Biochemist: An isoleucine sits in a loop of the target, a DUF4183 domain-containing protein from Bacillaceae, and all three CDRs of our nanobody reach it. Here are the sequences, each numbered straight along its chain rather than by an antibody scheme.

Target: MALVRPYPGFPQFRRKTGVMTDFSGSRFSDQEKPYGDQNGINRVFVLLHQPLSDSLQVFKDGMLMTKNVDYTLNIQEKRITFSEKQIPQEASVITVSYKHY

Starting nanobody: QVQLQESGGGLVQAGGSLRLSCAASGTIDNFDTMGWYRQAPGKEREFVATITRGGYEYYADSVKGRFTISRDNAKNTVYLQMNSLKPEDTAVYYCAVSDDRGGPGGPGKIYWGQGTQVTVSS

Folding the sequences together gives this model.
Amino acid sequence: MALVRPYPGFPQFRRKTGVMTDFSGSRFSDQEKPYGDQNGINRVFVLLHQPLSDSLQVFKDGMLMTKNVDYTLNIQEKRITFSEKQIPQEASVITVSYKHY
Amino acid sequence: QVQLQESGGGLVQAGGSLRLSCAASGTIDNFDTMGWYRQAPGKEREFVATITRGGYEYYADSVKGRFTISRDNAKNTVYLQMNSLKPEDTAVYYCAVSDDRGGPGGPGKIYWGQGTQVTVSS
């Protein structure tokens, strides 16, 4: 059977083959400080959990960073890599918010 | 393993110039960001300048306009041209390089040189 996605206005399926998934039960990280040194040379920071890709917001110094412009995401490794133009400095403030499994 | 070979430190009078060099070698062939930090006696180590693989440069405010960082990717070598030196620039200067690959689940790894002394007399 071709998998038919929910029609508009129906938020989730829970019943049939495969899982009708309601991610309202997904866990949420809010304003998490990702792991990594802020020292003017390190571009790589690690999330605590594996994110749902389209849910990730990355803030540096109060500015929302743009995926694939200001950073890249490796979901499997839970890793963000800032672009060369956005290397966090000692005084930078980095927070991330995302849904995760 | 990464080895960092620093050179170019020494004694110079205020207003003078020095050029530091740091050659990186080892099992890593993909050095990401390279740079210089310094530590004066009784003070914490501080950022001086870094340069990315693509050539983006970052400077501490205290050295901007006087110091110039550059790199030669073919030689895996980073340079710091220090002009208009002041006594407050006196410190041990440390080369640093980053590895943007890090271990699985870990942040990038940073490798440090042993340091070279720069002394600026008045």

Structural biologist: That is target Ile41, surrounded by binder Thr33, Thr50, Ser98 and Ile110. Binder Asp32 and Asp100 form salt bridges with target Arg43, while CDR2 lies along target Glu84 to Ile87. All structures here are modeled, so every effect on binding is a prediction, not a measurement.

Biochemist: Each candidate alters the template, our best nanobody so far. What happens with Asp100 to Val and Gly103 to Ile, both in CDR3?

Structural biologist: Predicted affinity is higher, and this becomes the template. Val100 gives up the salt bridge to lie against target Val44, a natural hydrophobic partner. The backbones of Val100 and binder Gly106 gain hydrogen bonds to target Arg79. Position 103 has no lasting contact either way, so Val100 is the likelier cause, though it is not isolated.

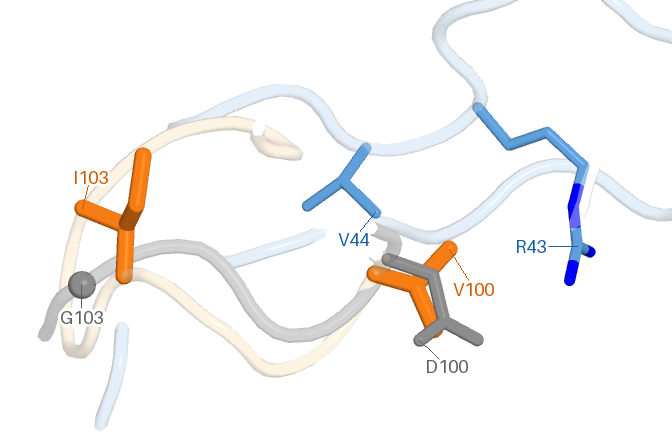
Asp100 to Val and Gly103 to Ile near target Arg43 and Val44, with old side chains gray, new ones orange and target residues blue. Here and below, any dashes link polar atoms that lie close in one sampled model; the description keeps to bonds found in a majority of the models.

Biochemist: What about Asp32 to Glu in CDR1, with Val97 to Phe in CDR3?

Structural biologist: The pair is predicted to weaken binding. Glu32 keeps both the salt bridge to target Arg43 and the like charge near target Glu84. Phe97 only grazes target Ile41, as valine does, and Val100 adds contact with Arg43. These contacts do not explain the loss.

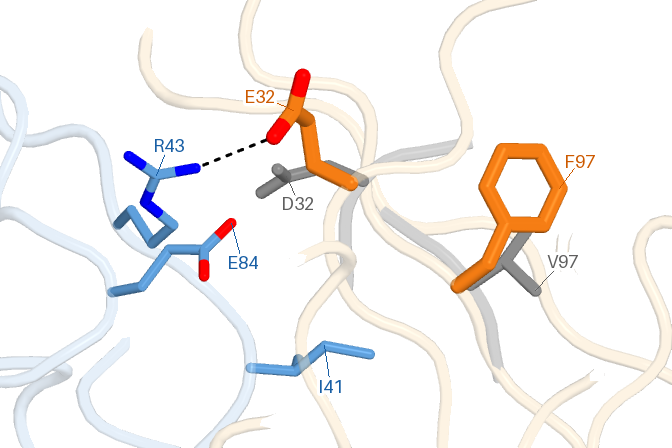
Asp32 to Glu and Val97 to Phe, with target Ile41, Arg43 and Glu84.

Biochemist: And Thr50 to Ile with Arg53 to Ser, in CDR2?

Structural biologist: That candidate is far inferior by the score. Ile50 still meets target Ile41 but lacks the hydroxyl that bonds to the backbone of target Gly40. Ser53 hydrogen-bonds to target Glu84, which arginine only brushes, and binder Gly108 gains a backbone bond with target Val44. Losing the hydroxyl may outweigh both gains.

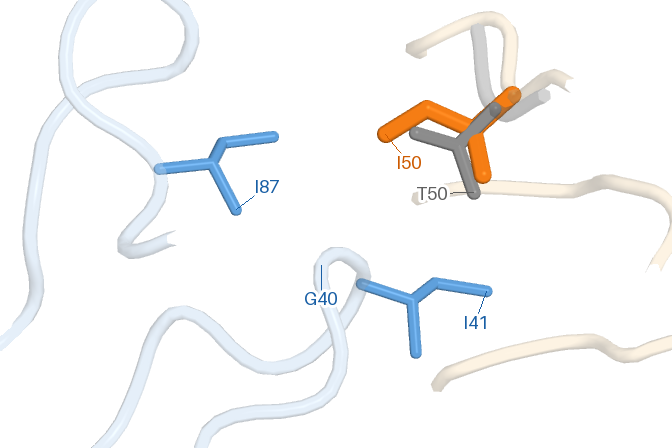
Thr50 to Ile, with target Gly40, Ile41 and Ile87.

Biochemist: Suppose we take Thr50 to Leu and Gly106 to Pro.

Structural biologist: Predicted affinity is much lower, and no reliable binding arrangement emerges. Leucine cannot make threonine's bond to target Gly40, and proline may distort the CDR3 backbone where Gly106 bonds to target Arg79. Either could be responsible.

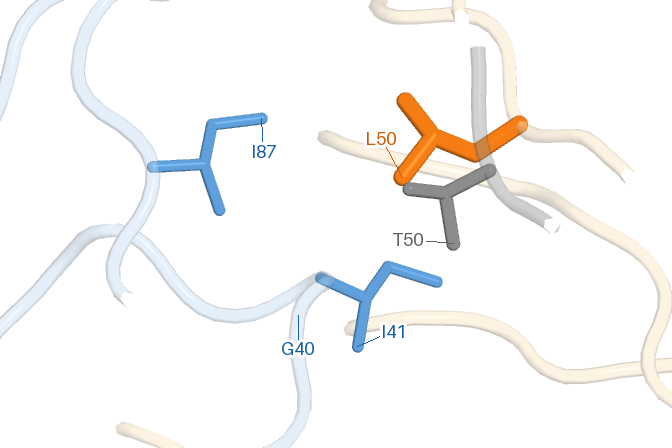
Thr50 to Leu near target Gly40, Ile41 and Ile87.

Biochemist: How do Gly35 to Ser in CDR1 and Gly108 to Asp in CDR3 fare?

Structural biologist: They are predicted to weaken binding greatly, leaving the nanobody's placement uncertain. In the template, Gly35 skims target Ile41 and the Gly108 backbone bonds to target Asn42. The added side chains may crowd that loop, or the new charge may be poorly accommodated.

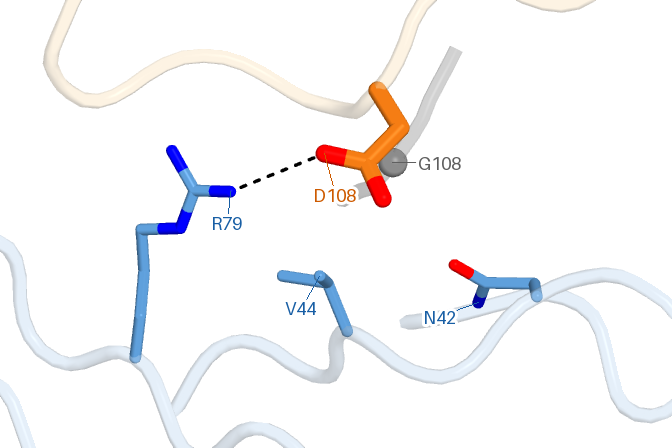
Gly108 to Asp, with target Asn42, Val44 and Arg79.

Biochemist: What of Asp32 to Tyr with Ser98 to Trp?

Structural biologist: This is far inferior by the score, without a trustworthy complex. Tyrosine removes the charge that pairs with target Arg43, and tryptophan may be too bulky where the small CDR3 serine rests on target Ile41.

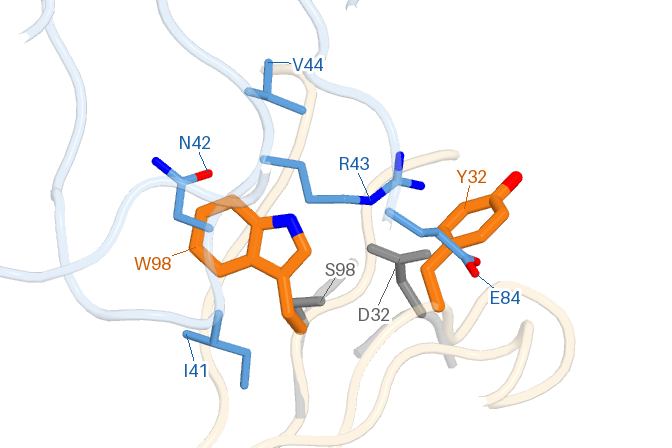
Ser98 to Trp and Asp32 to Tyr laid onto the template's pose, near target Ile41, Arg43 and Glu84.

Biochemist: And Asp32 to Ile with Ser98 to Ala?

Structural biologist: Predicted affinity is again much lower, with no dependable placement. Alanine is small, so bulk at 98 cannot explain both results. Both candidates lose the acid facing target Arg43 and the serine hydroxyl beside target Ile41, and either may matter.

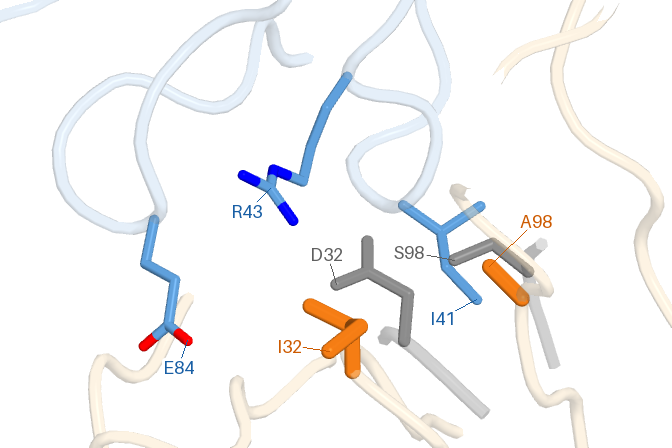
Asp32 to Ile and Ser98 to Ala, with target Ile41, Arg43 and Glu84.

Biochemist: Further along CDR3, what do Pro107 to Leu and Ile110 to Tyr do?

Structural biologist: Predicted affinity is about the same, so the template stays. Leu107 keeps proline's contacts with target Tyr35 and Val46 and adds Gly36. Tyr110 reaches target Asn42 as well as Ile41. A backbone bond to target Arg79 moves from Val100 to Ile103. Both positions seem to tolerate larger side chains without a net gain.

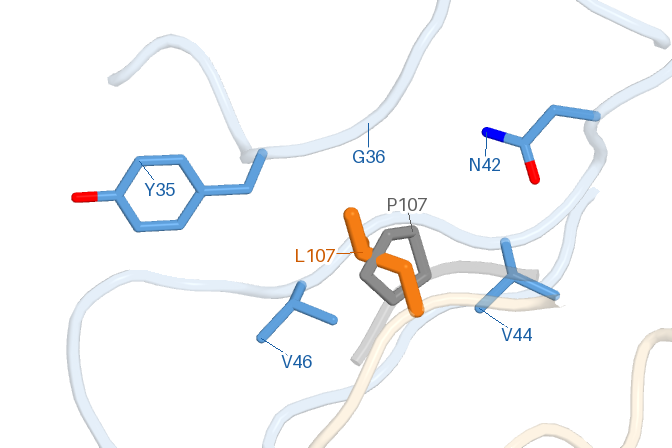
Pro107 to Leu near target Tyr35, Gly36 and Val46.

Biochemist: What if Val100 to Asp comes with Gly106 to Val?

Structural biologist: The result is inferior by the score. Asp100 regains the salt bridge with target Arg43 and keeps its backbone bond to Arg79, but leaves Val44. Val106 loses glycine's bond to Arg79, only brushing it and Val46, while binder Pro104 settles against target Glu77. The salt bridge apparently does not repay those losses.

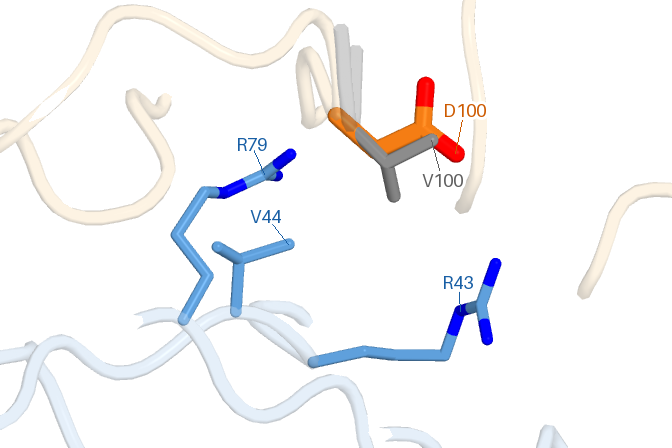
Val100 to Asp, with target Arg43, Val44 and Arg79.

Biochemist: How about Met34 to Leu in CDR1 and Gly105 to Lys in CDR3?

Structural biologist: Predicted affinity is lower. Either residue at 34 hardly meets target Ile41. Lys105 skims target Val46 and Glu77 without forming a salt bridge, and loses glycine's faint contact with Arg79. Binder Gly108 gains a backbone bond with target Val44, so the contacts give no clear cause.

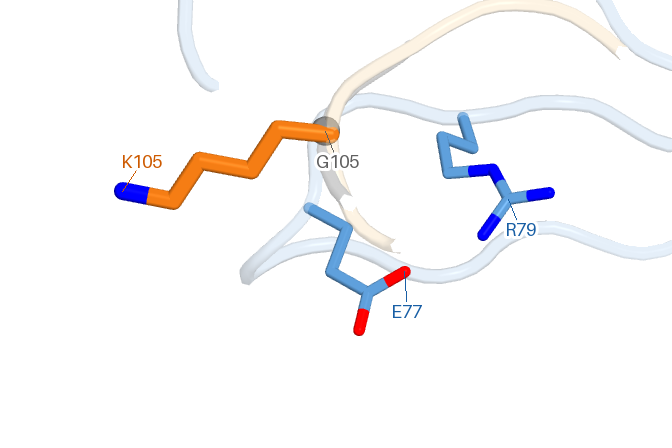
Gly105 to Lys near target Glu77 and Arg79.

Biochemist: And Arg53 to Asn with Val100 to Gln?

Structural biologist: These swaps are predicted to weaken binding. Asn53 turns a glancing contact with target Glu84 into a backbone hydrogen bond. Gln100 retains target Val44 and bonds to Arg43, and binder Gly108 gains its backbone bond with Val44. However, position 100 loses its backbone bond to target Arg79, which may be the cost.

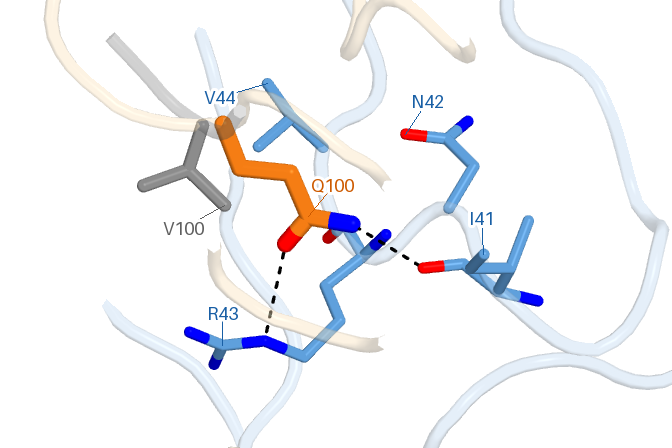
Val100 to Gln, with target Arg43 and Val44.

Biochemist: What comes of Thr33 to Val in CDR1 with Val100 to Tyr?

Structural biologist: The candidate is level by the score, and neither swap is kept. Val33 extends threonine's contact with target Ile41 to Arg43. Tyr100 keeps the backbone bond to target Arg79 but no longer rests on Val44. A gain and a loss may cancel, or both swaps may be neutral.

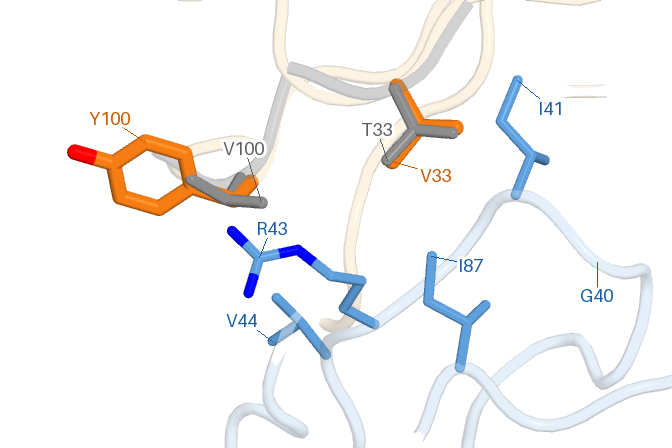
Thr33 to Val and Val100 to Tyr near target Ile41, Arg43 and Val44.

Biochemist: What about Gly35 to Tyr and Val100 to Pro?

Structural biologist: Predicted affinity is far lower, and the model finds no convincing complex. A ring at binder position 35 probably has little room beside target Ile41. Proline could also bend CDR3 where Val100 meets target Val44 and Arg79.

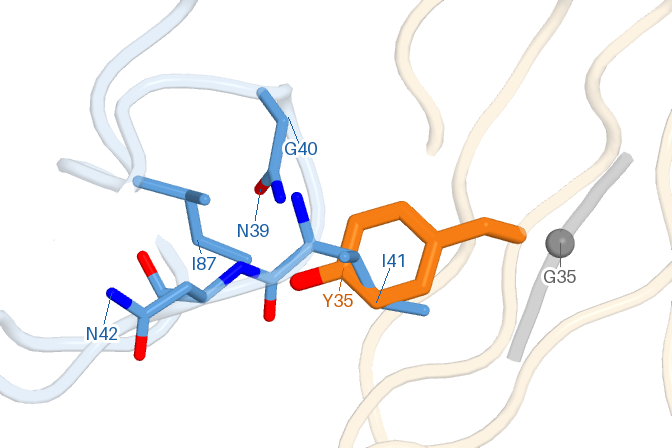
Gly35 to Tyr laid onto the template's pose, near target Asn39, Gly40 and Ile41.

Biochemist: Consider Thr33 to Asp with Tyr58 to Pro in CDR2.

Structural biologist: That is predicted to weaken binding sharply. Asp33 stays on target Ile41 and pairs with Arg43, but binder Asp32 loses its own salt bridge and its proximity to Glu84, so the bridge merely moves. Ile110 gains contact with target Asn42. Pro58 loses tyrosine's hydrogen bonds to the backbone of target Glu84 and Lys85 and its contact with Ile87, plausibly the greater damage.

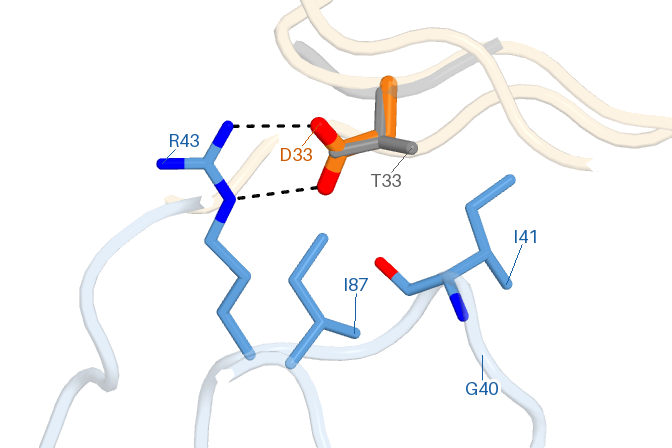
Thr33 to Asp, with target Ile41 and Arg43.

Biochemist: In the middle of CDR3, how do Ile103 to Val and Pro104 to Phe compare?

Structural biologist: Predicted affinity is essentially unchanged, and the template stands. Val103 picks up a faint contact with target Arg79, while Phe104 loses proline's faint contact with Glu77. This stretch seems peripheral to the interface.

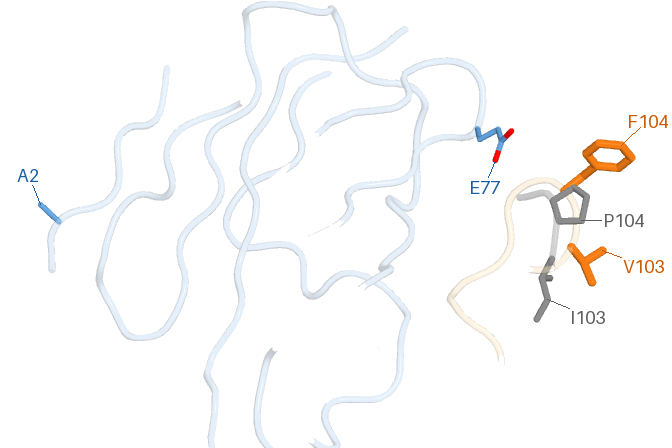
Pro104 to Phe and Ile103 to Val, with target Ala2 and Glu77.

Biochemist: And Gly54 to Pro in CDR2, with Ile103 to Arg?

Structural biologist: By the score, it is greatly inferior. Pro54 touches target Glu84 but has no backbone NH to replace glycine's hydrogen bond, and binder Thr52 loses its bond to Glu84 too. Arg103 only grazes target Arg79, so the disrupted bonds around Glu84 are the likelier cause.

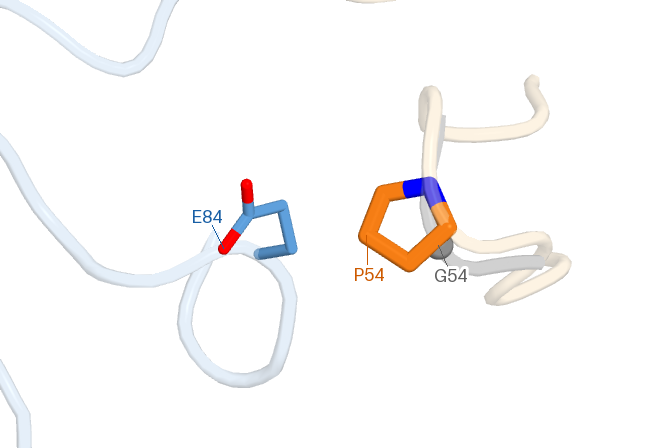
Gly54 to Pro beside target Glu84.

Biochemist: What happens with Asp32 to Ser and Tyr58 to Leu?

Structural biologist: Predicted affinity is much lower, with no credible placement. Serine cannot form the salt bridge with target Arg43. Leucine is hydrophobic but lacks the hydroxyl that ties Tyr58 to the backbone of target Glu84 and Lys85. The two effects cannot be separated.

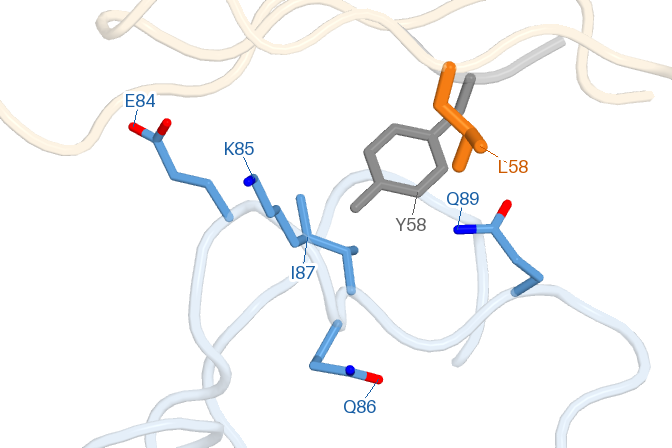
Tyr58 to Leu, with target Glu84, Lys85 and Ile87.

Biochemist: And Thr33 to Val with Gly108 to Ser?

Structural biologist: This pair is predicted to strengthen binding and becomes the template. Val33 again lies against target Ile41 and Arg43. Ser108 keeps glycine's backbone bond to target Asn42, then adds a side-chain hydrogen bond and close contact with it. Binder Thr50 loses contact with Ile41 but still bonds to Gly40. A small hydroxyl plausibly suits the asparagine's amide, though neither swap appears alone.

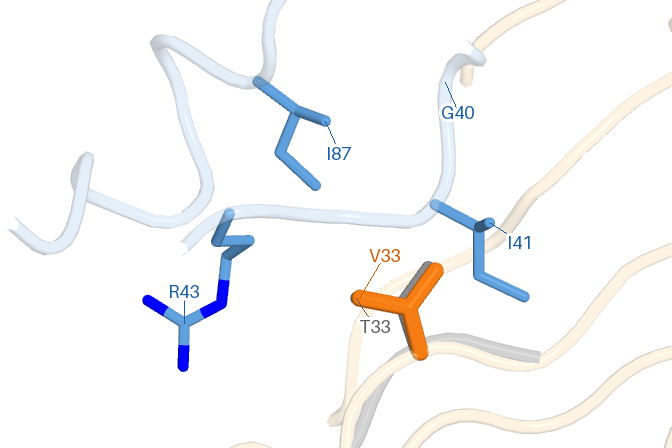
Thr33 to Val near target Ile41 and Arg43.

Biochemist: Which design is best overall?

Structural biologist: That one, carrying Thr33 to Val, Asp100 to Val, Gly103 to Ile and Gly108 to Ser. It is far superior to the start by the score, and its interface is confidently modeled.

Final nanobody: QVQLQESGGGLVQAGGSLRLSCAASGTIDNFDVMGWYRQAPGKEREFVATITRGGYEYYADSVKGRFTISRDNAKNTVYLQMNSLKPEDTAVYYCAVSDVRGIPGGPSKIYWGQGTQVTVSS

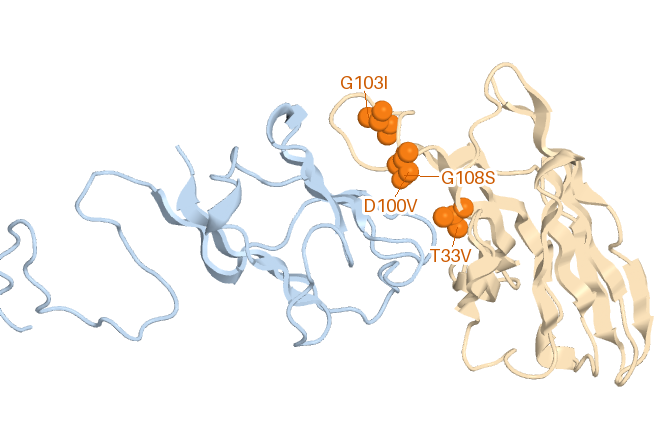
The whole final complex, with the target pale blue, the binder pale orange and side chains that differ from the start as orange spheres.

Biochemist: So what does this target want from a binder?

Structural biologist: The swaps come in pairs, so single positions are inferences. Around target Ile41, the predictions favor a snug fit from binder Val33, Ser98 and Ile110, with Gly35 left bare. The neighboring target residues take hydrogen bonds: Asn39 from framework Tyr37, Gly40 from the Thr50 hydroxyl and Asn42 from a small, polar Ser108.

They also favor Asp32 facing target Arg43, a compact hydrophobic Val100 on target Val44, and backbone bonds from binder 100 and 106 to target Arg79. In CDR2, Thr52 and Gly54 hold target Glu84, while Tyr58 supplies a ring and hydroxyl to the loop running to Ile87.

Binder positions 103, 104, 107 and 110 show some tolerance. The predictions argue against removing the acid at 32, replacing the hydroxyl-bearing residues at 50, 58 or 98, enlarging Gly35, placing an acid at 108, or putting proline at 54, 58, 100 or 106.